The target was a 3'-5' exonuclease from Thiomicrorhabdus indica, possibly a single domain of the full protein. The binding site lay across several strands and the adjoining helices, and the binder was an antibody Fv.

Target sequence: MQIILYDTEFTAWEGSQERNWSLHWEYKEIIQFSAKKLHLTAQNFDLIDEFHTFVKPIKNVQLSNYIMELTKINQDQIEQGLSAQQLFSEIHQFSENFEVPMYSWGNDLHVLEETAHIHNICLKHLNSCDLRPIFEQFSINTNVSSGQLFKNFDIDLSIQEHNALDDTLSLYESLKQLHKQNPKKLVTLFTDESP

Starting binder: VH: QVQLLESGGGLVQPGGSLRLSCAASGFTFSFASLSWVRQAPGKGLEWVSGIYGYNDDTYYADSVKGRFTISRDNSKNTLYLQMNSLRAEDTAVYYCARHGDKLGPPYYLDYWGQGTLVTVSS VL: QSVLTQPPSASGTPGQRVTISCSGSSSIMKFLKISWYQQLPGTAPKLLIYKNNNRPSGVPDRFSGSKSGTSASLAISGLQSEDEADYYCSAFIFNTKTMVFGGGTKLTVL

The two are predicted to dock like this:
Amino acid sequence: MQIILYDTEFTAWEGSQERNWSLHWEYKEIIQFSAKKLHLTAQNFDLIDEFHTFVKPIKNVQLSNYIMELTKINQDQIEQGLSAQQLFSEIHQFSENFEVPMYSWGNDLHVLEETAHIHNICLKHLNSCDLRPIFEQFSINTNVSSGQLFKNFDIDLSIQEHNALDDTLSLYESLKQLHKQNPKKLVTLFTDESP
Amino acid sequence: QVQLLESGGGLVQPGGSLRLSCAASGFTFSFASLSWVRQAPGKGLEWVSGIYGYNDDTYYADSVKGRFTISRDNSKNTLYLQMNSLRAEDTAVYYCARHGDKLGPPYYLDYWGQGTLVTVSS
Amino acid sequence: QSVLTQPPSASGTPGQRVTISCSGSSSIMKFLKISWYQQLPGTAPKLLIYKNNNRPSGVPDRFSGSKSGTSASLAISGLQSEDEADYYCSAFIFNTKTMVFGGGTKLTVL
């Protein structure tokens, strides 16, 4: 079967999480997207495709010092990035018209939907699920960030937290360890998972 | 327009060292993924090394791992290949090439330089 | 040994359609995005086809690419004398972050 692991970074300001972006000027727009496409069977754990990009916001064009410091993403990288329309076109193509299920650490579907709404983009039939319940079936503590997940395993990684590429790498390497432990259980969990 | 110009090739003895340069223009160098590809006389193409545009992660063919180092200087728009412990089988034309799709996966090489000849002989 | 296998040679006469194959193991080939390169004598390679069947701007439409399961093909219709060259297939392997080339096919125009 094929699955996609993905992660996003998005605009934020000091206090945004506590406020749930509730100020009238406070929009949650994707600024970085990273995805890995896997071919997963009881015998195979193959990385078959990747996609990474920076994305230009339109409501809050200038990045806050808070998000730049948290993510280490700078304004020049954003200005070289895709438009949100280009991003969702690439996601549509990468997911084979949303047929390949997408998994994030937590509720990144909400971020996709909010960014799409701002840009008047339809996400018809987008198939996105939370990866955390699968890890919970292996008794892994999921009350950690995606970038910290790999530390539950004996994996030697050098990553920067709050970077979608590195956070997705942490998810990928961690999922690989679950596959090594019990590949049939892992495949069954993905085939029983419903969006 | 995209241009890639290799330099630094020449004659070197086995066990010696050489550094190749690739001067780039016509695109945003710091975000591009780039590779070195070589071709021994009368032989096919062999990928040697690549550098990923986002984070400068580097990758090597098994035949050169531990002996060659790929790097770049974004302020000079220049890609490098440091070749150490050279062997006769390293004799080839070395091409600098850019991977297609800005910030995208390194599926293919859309622009190639003209190549620089490295000869490893006693 | 290359992961991608090509015939060492191919031939045709002007105006004919010729195909050049590129094959690999079923498990790896199914997921690869194949690119094709032309190398004229004494020159650097040039991209002809990327991501199995896409043609970059400036490449004539008589060059086309296809892929079915474990086999990819480069087709050249309306063969011309300037098409006499070496042709290479290639793919990027995400598991190892390495690029591989086929052994090359020398095309002769008779």

All structures were predicted, and whether a mutation strengthened, weakened or maintained binding was assessed by computation rather than experiment. Heavy- and light-chain residues carry the prefixes H: and L:, numbered sequentially along each chain; target residues have no prefix. Each mutant was built on and compared with the reference, the best design up to that point, initially the starting binder.

H:Gly104→Asp, in CDR-H3, left predicted binding essentially unchanged. Neither residue made a lasting contact with the target, so the added carboxylate apparently had no partner. The mutation was not retained.

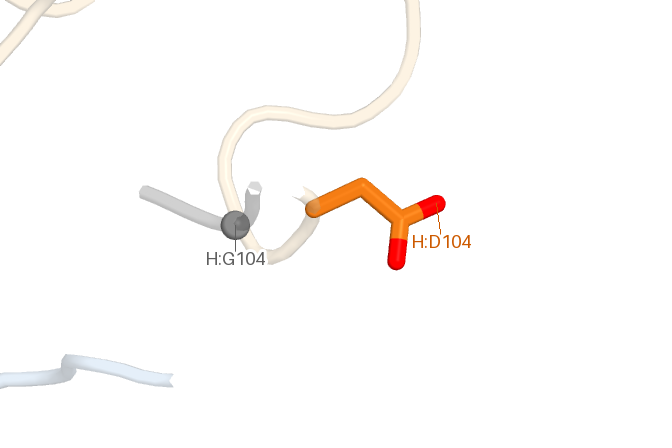
H:Gly104→Asp, with no target residue near enough to draw; close-ups show old side chains in gray, new ones in orange and target residues in blue. Throughout, dashed lines are the polar contacts of just the one model drawn; the description keeps to bonds found in a majority of the models.

H:Tyr54→Thr, in CDR-H2, was expected to hurt binding severely. The tyrosine had hydrogen-bonded to Gln32 and Asn163 and rested against His52, Phe54 and Leu165. The mutant could not be placed reliably on the target, plausibly because threonine was too short to reach these residues.

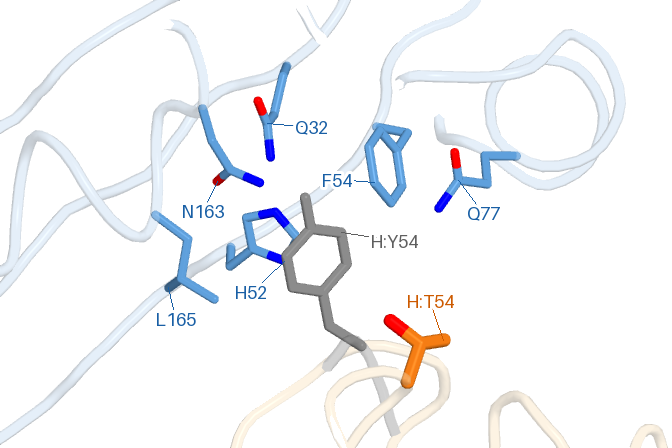
H:Tyr54→Thr with target Gln32, His52, Phe54, Asn163 and Leu165.

H:Tyr107→Asp + L:Phe31→Leu + L:Phe94→Tyr made the binder far less likely to bind, by the model. H:Tyr107 (CDR-H3) had hydrogen-bonded to Asp49, L:Phe31 (CDR-L1) had lain against His39 and Ile48, and L:Phe94 (CDR-L3) had covered Leu47 through Glu50. No dependable binding mode emerged. An aspartate facing Asp49 might be repelled, but the three effects could not be separated.

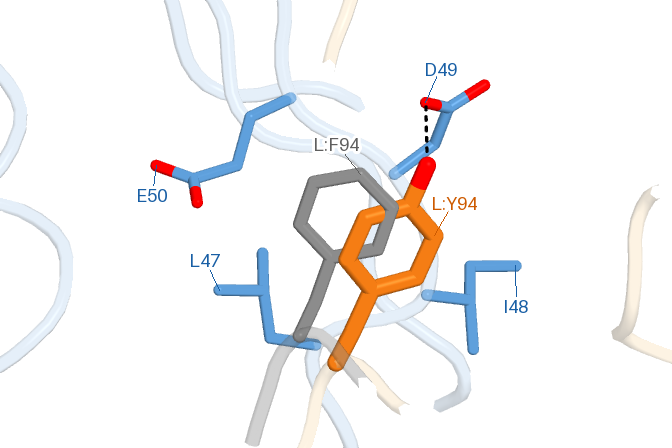
L:Phe94→Tyr with target Leu47, Ile48, Asp49 and Glu50.

With L:Lys33→Phe, in CDR-L1, predicted binding was much weaker. The lysine had formed a salt bridge with Asp49, and the mutant's position on the target was uncertain. A bulky, uncharged ring probably suited this acidic spot poorly.

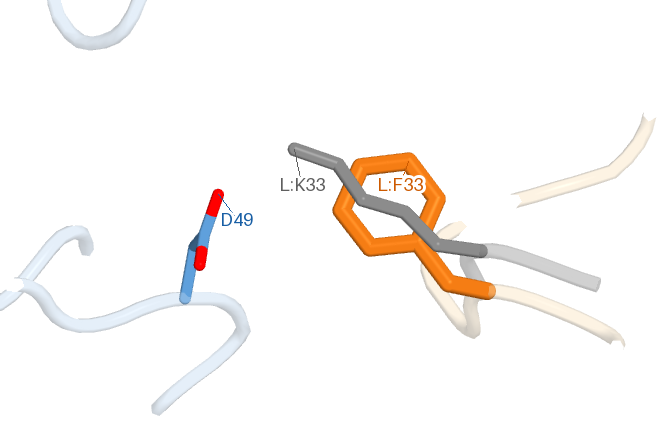
L:Lys33→Phe with target Asp49.

H:Tyr54→Trp was predicted to boost binding and gave a new reference. The hydrogen bonds to Gln32 and Asn163 and the contact with Leu165 disappeared, while the indole settled against His52, Thr53 and Phe54. Its broader aromatic face may have more than compensated for them.

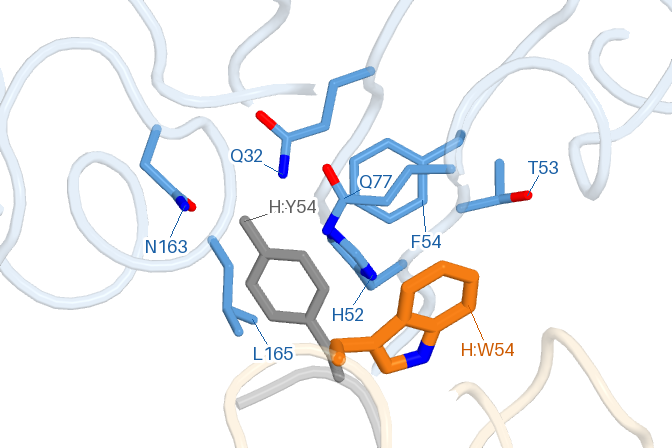
H:Tyr54→Trp with target Gln32, His52, Thr53, Phe54, Asn163 and Leu165.

H:Leu103→Ile, in CDR-H3, was expected to hurt. Leucine had contacted Gln80, Gly81 and Leu82, whereas isoleucine lay against Phe51, Thr53, Leu82 and Glu90 and formed a backbone-to-backbone hydrogen bond with His52. Nearby, H:Lys102 shifted its hydrogen bond to the Gln80 backbone, and H:Tyr107 no longer packed against Asp49. The β-branched side chain may have repositioned the loop, although the contacts did not clearly explain the decline.

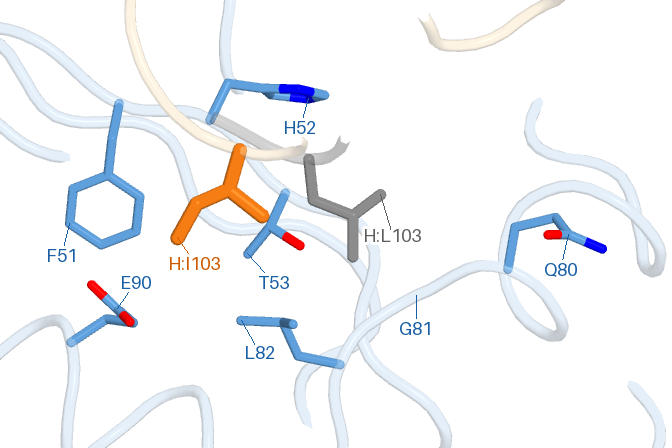
H:Leu103→Ile with target Phe51, His52, Thr53, Gln80, Leu82 and Glu90.

The mutant H:Trp54→Tyr + H:Lys102→Pro + H:Tyr107→Lys was more likely to bind, by the model, and became the reference. The restored tyrosine hydrogen-bonded to Glu50 and touched Leu165, while H:Pro102 gave up the lysine's hydrogen bond to Gln80. H:Lys107 replaced the tyrosine's neutral contacts with a salt bridge to Asp49 and a hydrogen bond to the Glu50 backbone. Elsewhere, the H:Leu103 backbone bonded to His52, H:Pro105 gained contact with Glu50, and L:Lys33 lost its salt bridge. Charge pairing and a stiffer CDR-H3 were both plausible contributors, but none of the mutations was tested alone on this background.

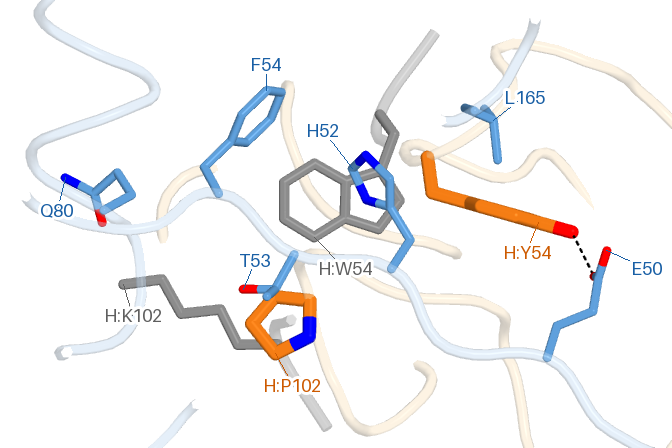
H:Trp54→Tyr + H:Lys102→Pro with target Glu50, His52, Thr53, Phe54, Gln80 and Leu165.

H:Pro105→Tyr + H:Lys107→Arg + L:Phe31→Tyr was predicted to diminish binding sharply. H:Tyr105 extended the proline's contacts with Glu50 and Phe51 to His52 and hydrogen-bonded to the backbone of Phe51 and His52. H:Arg107 reproduced the lysine's interactions, and L:Tyr31 added contact with Gln2 and a hydrogen bond to His39. However, H:Leu103 lost its backbone bond to His52 and moved from Gln80 toward Phe51 and Leu82. The larger side chains may have displaced the loop, but no single mutation could be blamed.

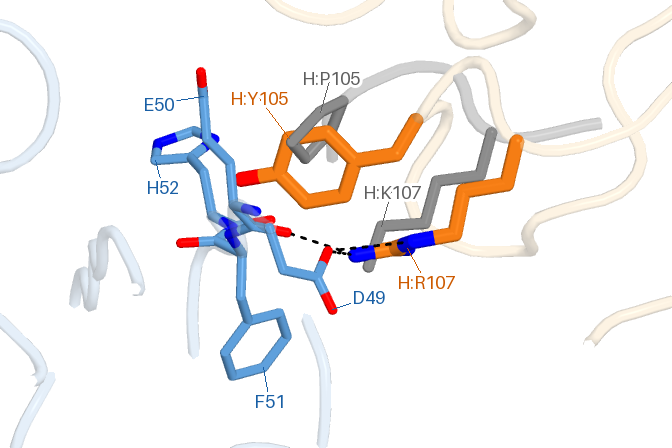
H:Pro105→Tyr + H:Lys107→Arg with target Asp49, Glu50, Phe51 and His52.

Predicted binding was stronger with H:Pro105→Ile, which was carried forward. This CDR-H3 residue kept its contacts with Glu50 and Phe51 and now also reached His52. H:Leu103 moved from Gln80 onto Phe54 and Gln77, and L:Lys33 regained its salt bridge with Asp49. A medium-sized aliphatic side chain appeared to fit the strand while letting the loop seat well.

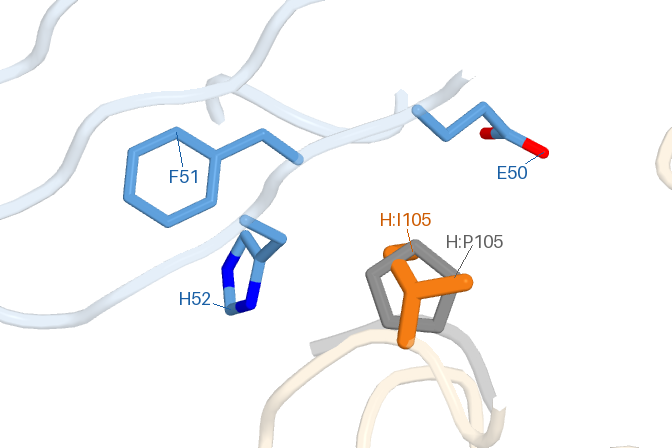
H:Pro105→Ile with target Glu50, Phe51 and His52.

H:Leu103→Ser left the binder less likely to bind, by the model. Leucine had packed against Phe54 and Gln77 and bonded through its backbone to His52; serine merely lay against Phe51 and His52. The L:Lys33 salt bridge was also lost. Together with the isoleucine mutant, this suggested that leucine's shape mattered as well as its hydrophobicity.

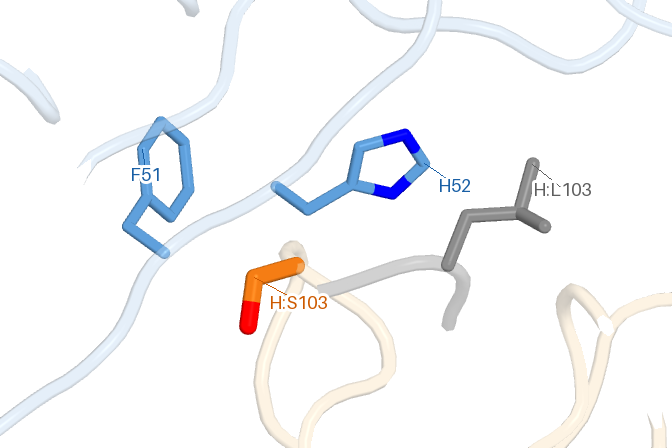
H:Leu103→Ser with target Phe51 and His52, the old binder superimposed on the new pose.

H:Ile105→Thr weakened predicted binding. Threonine hydrogen-bonded to the His52 backbone but, of isoleucine's packing partners, kept only Glu50. H:Leu103 lost both its own bond to His52 and its contact with Phe54. The new polar interaction seemingly did not repay the loss of nonpolar surface.

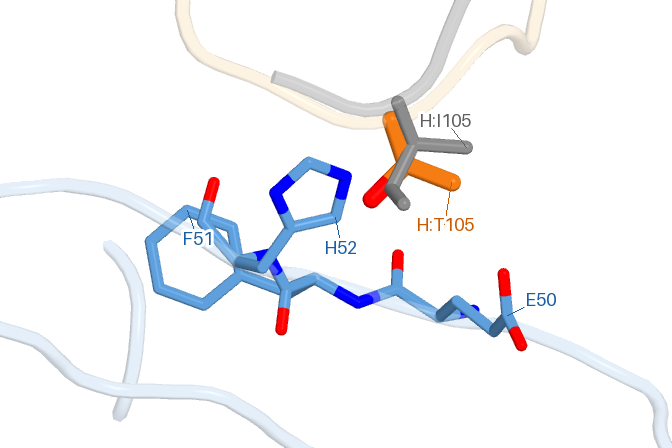
H:Ile105→Thr with target Glu50, Phe51 and His52.

H:Phe31→His, in CDR-H1, was expected to hurt substantially. Phenylalanine had rested on the helical residues Asp76, Gln77 and Gln80, whereas histidine hydrogen-bonded to Asp76 and Gln80. Although this patch was polar, covering it with a nonpolar ring appeared more valuable than bonds that must compete with water.

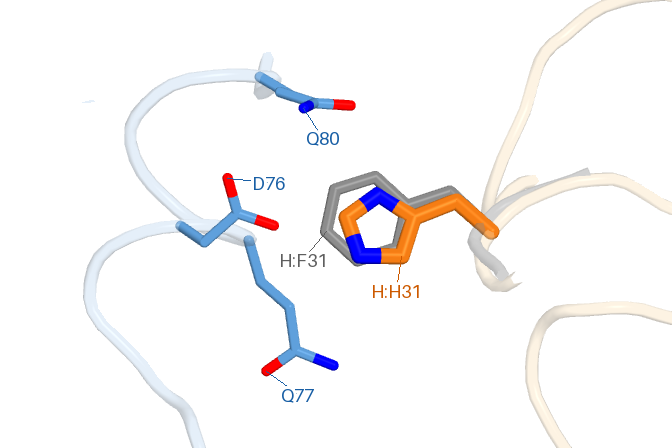
H:Phe31→His with target Asp76, Gln77 and Gln80.

H:Tyr54→Trp, applied to the current reference, was predicted to diminish binding greatly. The residue exchanged Leu165 for His52, H:Leu103 left Phe54 and Gln77 for Gly81, and the L:Lys33 salt bridge broke. The same mutation had been favorable on the starting binder, so the indole may have been incompatible with the remodelled CDR-H3.

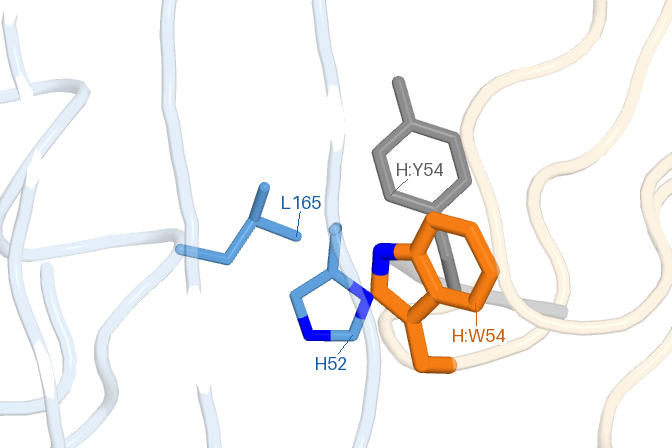
H:Tyr54→Trp with target His52 and Leu165.

L:Asn95→Ser, in CDR-L3, was predicted to be neutral and was not adopted. Asparagine only grazed Leu47 and Tyr172, and serine only Leu47, consistent with a peripheral position.

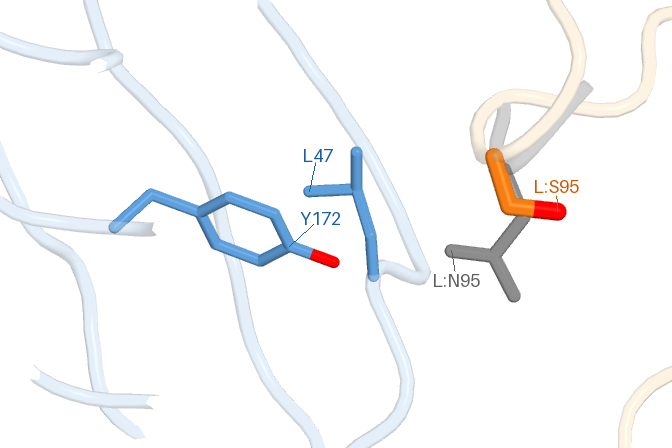
L:Asn95→Ser with target Leu47 and Tyr172.

Predicted binding was weaker with L:Phe31→Gln. Glutamine stayed against Ile48 but lost His39, and its flexible, polar side chain probably covered this patch less well than the ring had.

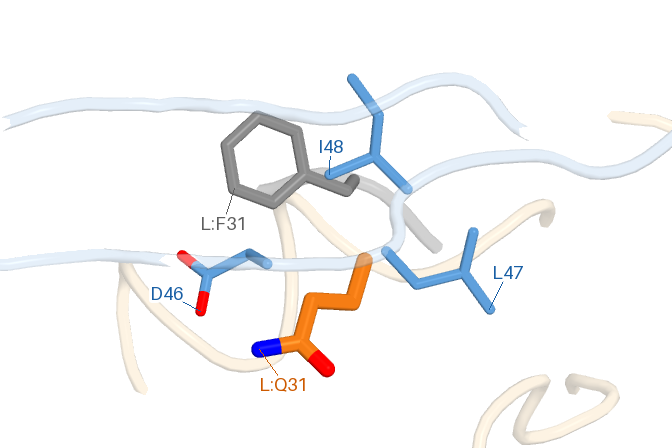
L:Phe31→Gln with target Asp46, Leu47 and Ile48, the old binder superimposed on the new pose.

H:Tyr54→Thr + L:Lys33→Ser + L:Phe94→Gly was much less likely to bind, by the model. The side chains that had contacted Leu165, paired with Asp49 and covered Leu47 through Glu50 were all shortened or removed, and no credible complex was obtained. Threonine alone had been damaging on the starting binder, so the cost of the light-chain mutations remained unknown.

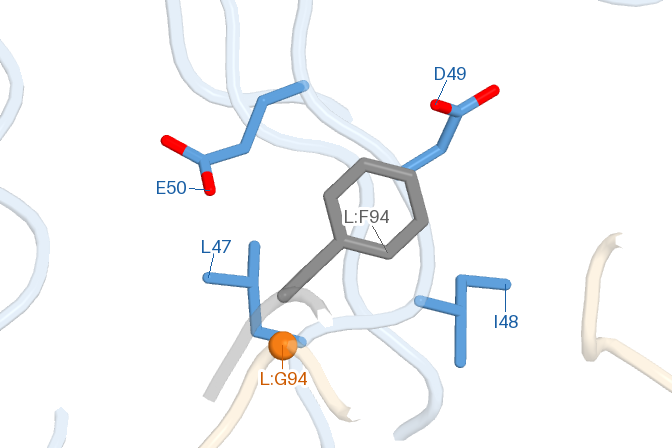
L:Phe94→Gly with target Leu47, Ile48, Asp49 and Glu50.

The best design overall carried H:Lys102→Pro + H:Pro105→Ile + H:Tyr107→Lys. Its interface was modelled with confidence, and its predicted binding was much stronger than that of the starting binder.

Final binder: VH: QVQLLESGGGLVQPGGSLRLSCAASGFTFSFASLSWVRQAPGKGLEWVSGIYGYNDDTYYADSVKGRFTISRDNSKNTLYLQMNSLRAEDTAVYYCARHGDPLGIPKYLDYWGQGTLVTVSS VL: QSVLTQPPSASGTPGQRVTISCSGSSSIMKFLKISWYQQLPGTAPKLLIYKNNNRPSGVPDRFSGSKSGTSASLAISGLQSEDEADYYCSAFIFNTKTMVFGGGTKLTVL

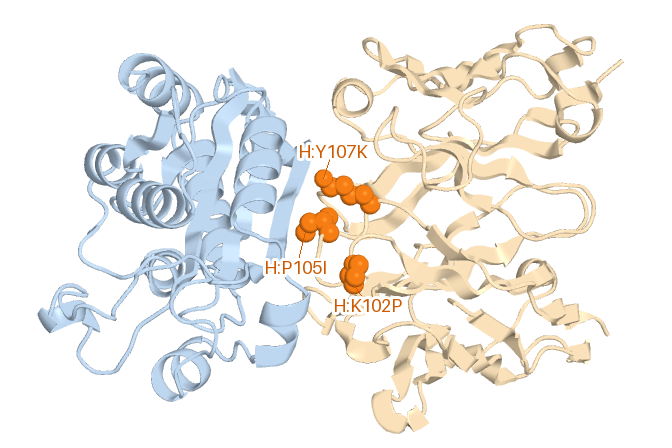
The final complex, with the target in pale blue, the binder in pale orange and side chains that differ from the start as orange spheres.

Overall, the predictions favored nonpolar packing along the target strand from Leu47 to Phe54, combined with positive charge at its acidic residues. In the preferred design, H:Lys107 and L:Lys33 paired with Asp49, and the unvaried L:Lys97 paired with Glu50 despite lying near Lys36. H:Ile105 covered Glu50 to His52, while H:Leu103 met Phe54 and Gln77 and bonded through its backbone to His52. Aromatic rings flanked these contacts: H:Phe31 on the Asp76–Gln80 helix, H:Tyr54 on Leu165, L:Phe31 on His39 and Ile48, and L:Phe94, never changed alone, on Leu47 to Glu50. H:Gly104 and L:Asn95 tolerated the substitutions tried.

The predictions disfavored polar replacements for the packing residues, even when these added hydrogen bonds, as well as isoleucine at H:103 and phenylalanine at L:33. At H:54 they argued against threonine and, once CDR-H3 had been remodelled, against tryptophan.